Substitutions in a minibinder against 6-carboxy-5,6,7,8-tetrahydropterin synthase

The target was bacterial 6-carboxy-5,6,7,8-tetrahydropterin synthase: MGRLGGGGVTRVIELTRCYRFPAAHVLCHDSFDDDENLRVFGKCANPGGHGHNYGIEVTVTGPVDAESGEVMSRERLDAIVGERILRRFSHRLLNDDALFEERVPTAENIARAIYHEIEAPVDAAGTARLCRVCVLETRKNRFEYADVDASRGLNPAVSSPGAR

The starting binder was: SYEEPKEIAPLTTEVKPDKYLVILVYETPSGKLKAMAYLSYLDEDGEEDVGDMIVFNYEKGIGEIDAPLDDEDGDKTYSGVLTVPN

Here is the predicted structure of the unmutated complex.
Amino acid sequence: MGRLGGGGVTRVIELTRCYRFPAAHVLCHDSFDDDENLRVFGKCANPGGHGHNYGIEVTVTGPVDAESGEVMSRERLDAIVGERILRRFSHRLLNDDALFEERVPTAENIARAIYHEIEAPVDAAGTARLCRVCVLETRKNRFEYADVDASRGLNPAVSSPGAR
Amino acid sequence: SYEEPKEIAPLTTEVKPDKYLVILVYETPSGKLKAMAYLSYLDEDGEEDVGDMIVFNYEKGIGEIDAPLDDEDGDKTYSGVLTVPN
């Protein structure tokens, strides 16, 4: 537990950075015929795929660095996300990515995949730890992931992956 | 692990003021060629935003791609011709 502060109290601070990437996905179950897929997944079952300009919010936490005054360099976090996520997913059909070999690229599964892809680089960058990843598919659809297994001893995220 | 996209330079055509049809051919990690067609524009922050995106399997060569894309203004179909240099 770190303390930072004006009042003689050290604080742990969160930093959230926002990113966007355009990508396409197809949501389908191999056991469904076309009508079942369309009923369950709607437009996301269209055979040519369906694109979104995904928003992501990446939140890290930790003690504030005495020299920089930051939890983590924003430029370093941006480089991690840029290299591991944005360059990988932008302008691609997500279904072709190995991260979605066993799970269809729903917004929940995208958030999960992003979390697991950037957790180790964030840990290696310094004292900050990854808290959560949120994926915004539309203004109305926001999905948050925090890895319960990697955070043993913490309460599970409210929403668990729906596709198991 | 991931690889950086292998791609043929995108073809970009303005279909409305400040709205572009983009056709991009890229190679997946498994070596398959895909073509992606999408509508592209800049949002108020100057960042790329996209309309609908459609993906096809694509064989190398000179060819035409029909991309039945809807834009945010309604149901419209756009198409383009992709010519891949030798």

All structures and binding effects here were predicted by computation, and experiments might show something different.

The first candidate combined V22T, K34Y and I54E and, with the starting binder as the baseline, sharply lowered predicted affinity. On strand 3, K34 had formed a salt bridge with target D96, while I54 on strand 5 had rested against target G48; V22 had no stable contact. No reliable pose emerged, so the lost charge pair was only one possible cause.

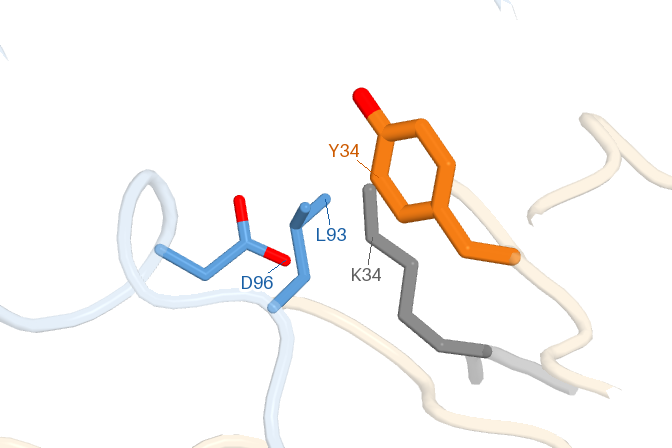
K34Y near target L93 and D96, with the old side chain gray, the new one orange and target residues blue. Each close-up shows one of several predicted models, with close polar atoms joined by dashes; the description keeps to bonds found in a majority of the models.

Against the same baseline, the candidate with P17E, K34R and D52G ranked higher for predicted binding. R34 kept the salt bridge to target D96, as suited another cation. Loop residue 52 gave up its hydrogen bond to target H50, and position 17 remained uninvolved. Binder V50 traded packing on target N53 for a backbone hydrogen bond, while binder Y38 lost its hydrogen bond to target H91. No substitution could be credited alone, and all three entered the baseline.

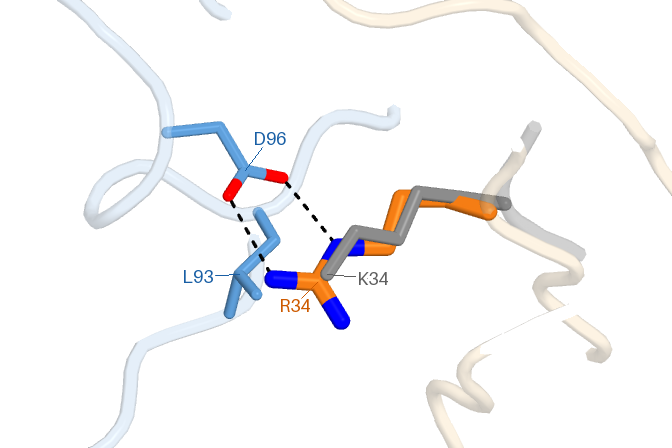
K34R beside target L93 and D96.

With L24T, V50D and M53I applied, modelled binding was reduced. M53 on strand 5 had lain across target P22, A23, A24 and G51; in a shifted pose, isoleucine reached only target P22 and N53. D50 lost valine's contacts with those two residues, and T24 made no lasting contact. A shorter, branched side chain and a carboxylate probably suited this largely nonpolar patch poorly. The baseline stood.

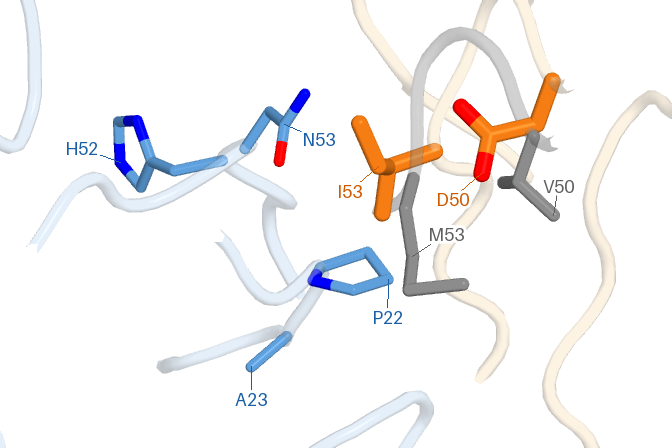
M53I and V50D near target P22, A23, H52 and N53, with the old binder laid onto the new pose.

R34M with M53L made predicted binding much weaker, and both were dropped. The complex could not be placed with confidence. Methionine could not replace arginine's charge opposite target D96, and leucine may have fitted less well than flexible M53 around target P22.

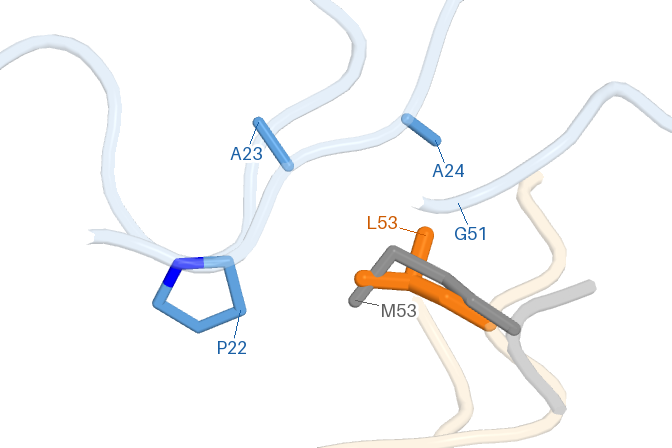
M53L, laid onto the earlier pose, by target P22, A23, A24 and G51.

For the P68T and T77S candidate, computed binding stayed about the same. Neither loop position engaged the target consistently before or after, and the baseline was retained.

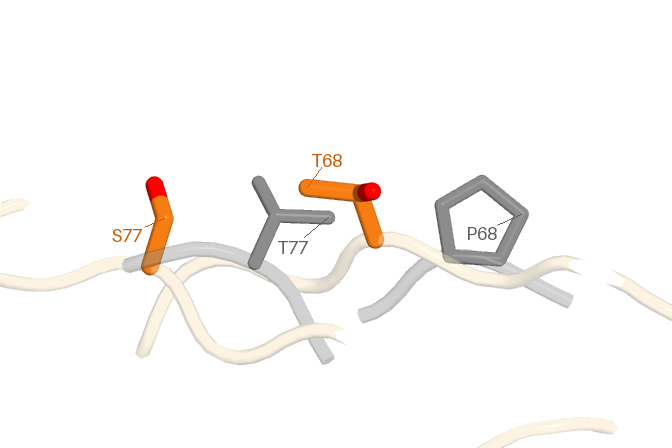
P68T and T77S, with no target residue close enough to draw.

Relative to the baseline, L24Q with F56W raised predicted affinity. On strand 2, leucine had only grazed target H91 and R92, whereas glutamine hydrogen-bonded to the H91 backbone. Binder D49 gained packing against target N53, and binder E7 lost its packing against target R92. Since W56 made no stable contact, the new amide was the likelier contributor, though it was never tested alone. Both substitutions were carried forward.

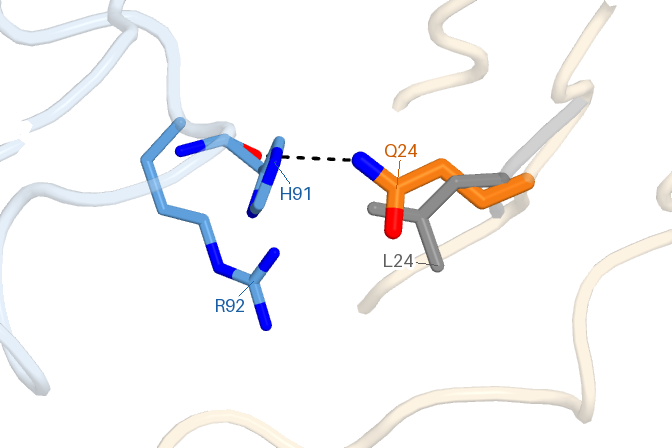
L24Q beside target H91 and R92.

Benchmarked against this new baseline, the D49Y and M53T candidate ranked lower for modelled binding and was set aside. On strand 4, Y49 still touched target N53 but lost the salt bridge to target R20. Threonine kept only target G51 from methionine's broad footprint, again suggesting that position 53 needed reach.

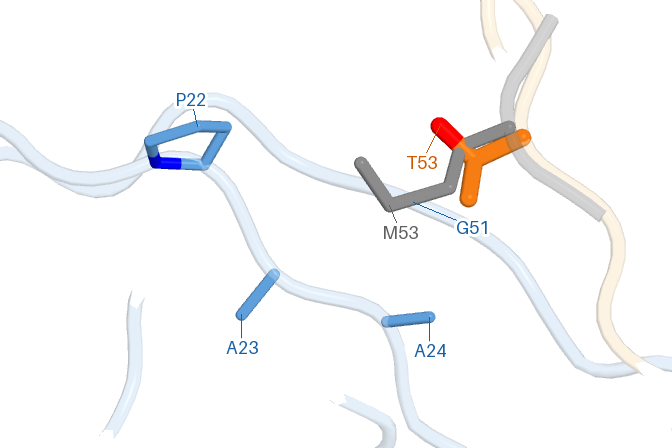
M53T against target P22, A23, A24 and G51.

With M36N and E47Y in place, expected binding was greatly reduced, and neither was kept. M36 on strand 3 had nestled against target H91 and R92, while E47 had merely brushed target R20. Replacing methionine with a short polar amide seemed the larger disturbance, but there was no dependable pose to check.

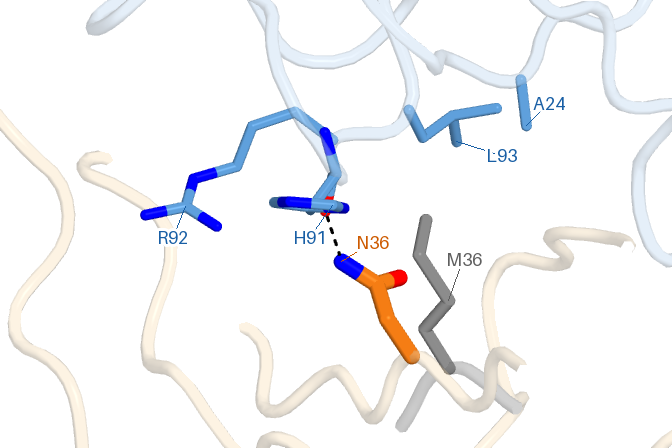
M36N among target A24, H91, R92 and L93.

Y2S, M36S and D49N together made predicted binding far weaker, leaving the baseline unchanged. S2 lost the tyrosine's contact with target R88, and S36 scarcely reached target H91. N49 hydrogen-bonded to target R20 and N53 but offered no charge. Salt bridges from binder E4 and E7 to target R87 and R92 also disappeared, so both packing and electrostatics plausibly suffered.

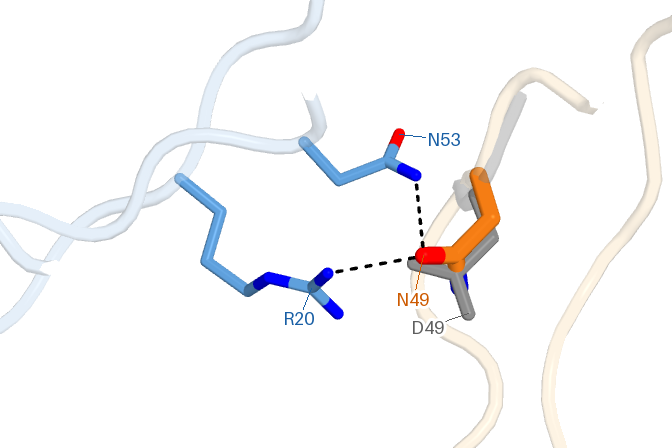
D49N beside target R20 and N53.

For the T28L, R34T and E48R candidate, computed binding deteriorated severely, and the baseline held. T28 and R34 had both contacted target D96, and E48 on strand 4 had hydrogen-bonded to target H91 and, through backbone, to target R20. No trustworthy pose remained, but removing a cation near an aspartate and adding one near an arginine were both likely liabilities.

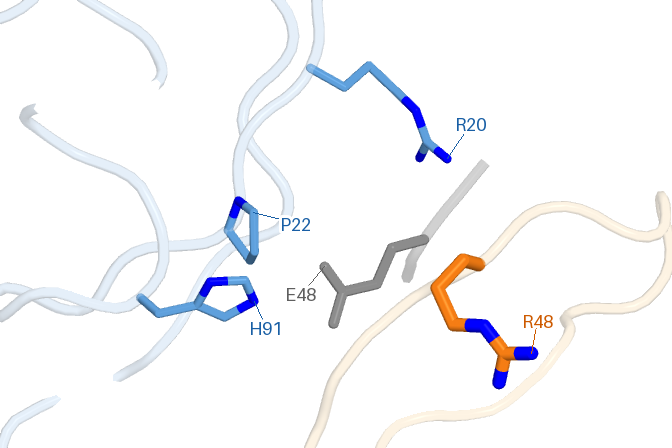
E48R, laid onto the earlier pose, near target R20, P22 and H91.

Y26Q, R34K and V55Q lowered predicted affinity far below the baseline and were discarded. Y26 on strand 2 had lain against target R92 and hydrogen-bonded to the backbone of target L93. V55 on strand 5 had touched that leucine and paired backbones with target G48. The new pose was unresolved. Because lysine 34 had bridged to target D96 in the starting binder, suspicion fell mainly on the two glutamines.

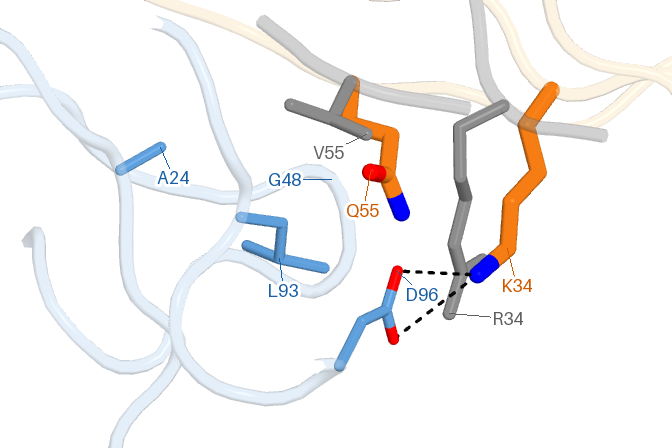
V55Q and R34K near target A24, G48, L93 and D96.

Compared with the baseline, the D49E and V55I candidate ranked lower for predicted binding and was not adopted. I55 preserved the backbone bond to target G48 and the packing on target L93. E49 lost the salt bridge to target R20 despite keeping its charge, suggesting that the extra methylene misplaced the carboxylate.

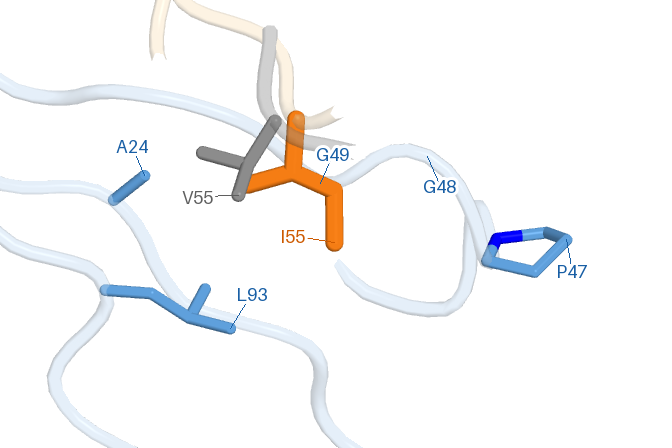
V55I among target A24, P47, G48, G49 and L93.

With Y26H and E48S applied, modelled binding fell steeply, so the baseline stayed. Both side chains were shortened, perhaps too much for residue 26 to reach the target L93 backbone or for residue 48 to reach target H91. Without a credible pose, this remained conjecture.

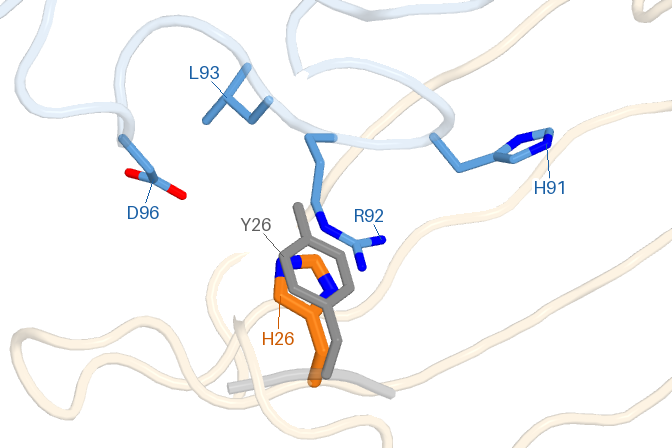
Y26H near target H91, R92, L93 and D96.

E7W, E48I and D49M made expected binding much weaker and were rejected. W7 on strand 1 and M49 touched target R92 and N53 respectively, but the salt bridges to target R92 and R20 were gone. I48 lost its predecessor's hydrogen bonds, and binder Q24 released target H91. Nonpolar contact apparently could not replace acids facing this basic surface.

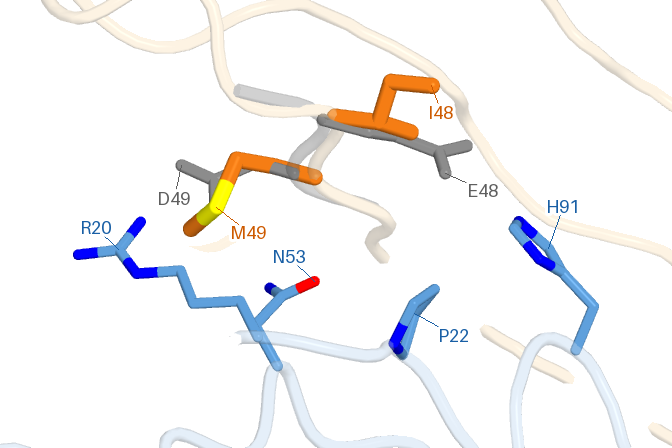
D49M and E48I near target R20, P22, N53 and H91.

For the Y2A and V55L candidate, predicted binding deteriorated greatly, and neither substitution survived. L55 retained valine's contacts, whereas A2 no longer reached target R88. As in the candidate containing Y2S, binder E4 lost its bridge to target R87; binder Q24 and M36 also lost contacts with target H91. The missing aromatic ring was a plausible cause, though leucine could not be excluded.

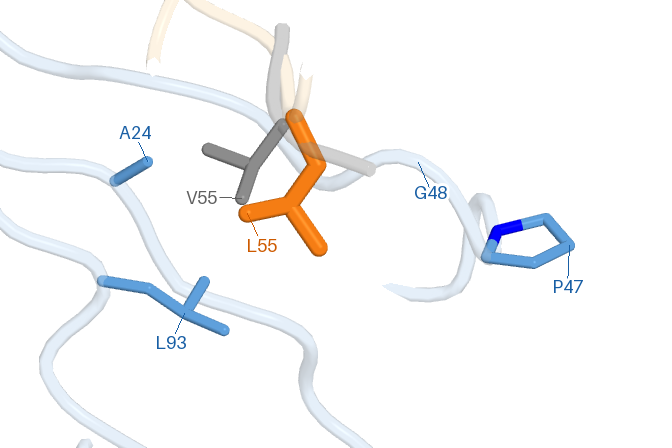
V55L among target A24, P47, G48 and L93.

Relative to the baseline, P10V, S30K and I65V greatly raised predicted affinity, and all were kept. Loop residue S30 had lacked a stable partner, but the longer, cationic lysine formed a salt bridge with target E101. The pose shifted: binder Q24 added a hydrogen bond to target R92, and binder M53 paired backbones with target G51 and touched target H91, while binder E7 lost its bridge to target R92. K30 offered the simplest explanation, although V10 and V65, neither in steady contact, might have acted through the fold.

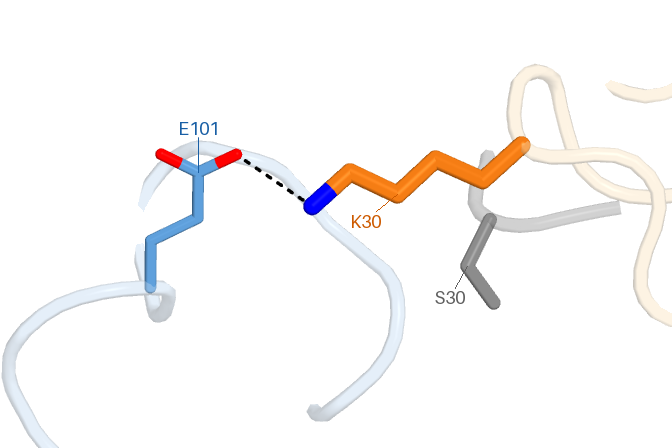
S30K beside target E101, with the old binder laid onto the new pose.

That candidate was the best overall, with a confidently modelled interface and far better predicted binding than the start. It carried P10V, P17E, L24Q, S30K, K34R, D52G, F56W and I65V: SYEEPKEIAVLTTEVKEDKYLVIQVYETPKGKLRAMAYLSYLDEDGEEDVGGMIVWNYEKGIGEVDAPLDDEDGDKTYSGVLTVPN

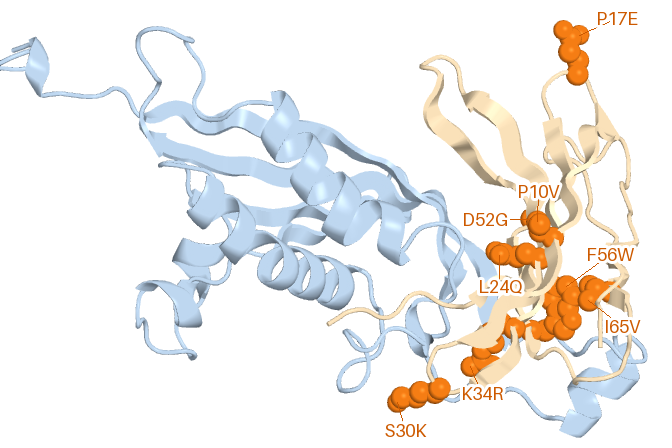
The final complex, with the target pale blue, the binder pale orange and side chains differing from the start as orange spheres.

Taken together, the predictions favored a nonpolar centre on the binder: a long, flexible M53 across target P22 to A24, V50 on target P22, M36 against target H91 and R92, and V55 on target L93, with backbone pairing to the target's glycine-rich strand. Around it they favored Y2 and Y26 against target R88 and R92, and hydrogen bonds from Q24 and E48 to target H91. The preferred charges were complementary, with binder R34 facing target D96, K30 facing target E101, and the short D49 facing target R20. Because substitutions always came in groups, each preference remained an inference, but the predictions argued against shortening or branching the methionines, replacing those tyrosines, putting polar groups at the two valines, or removing the paired charges.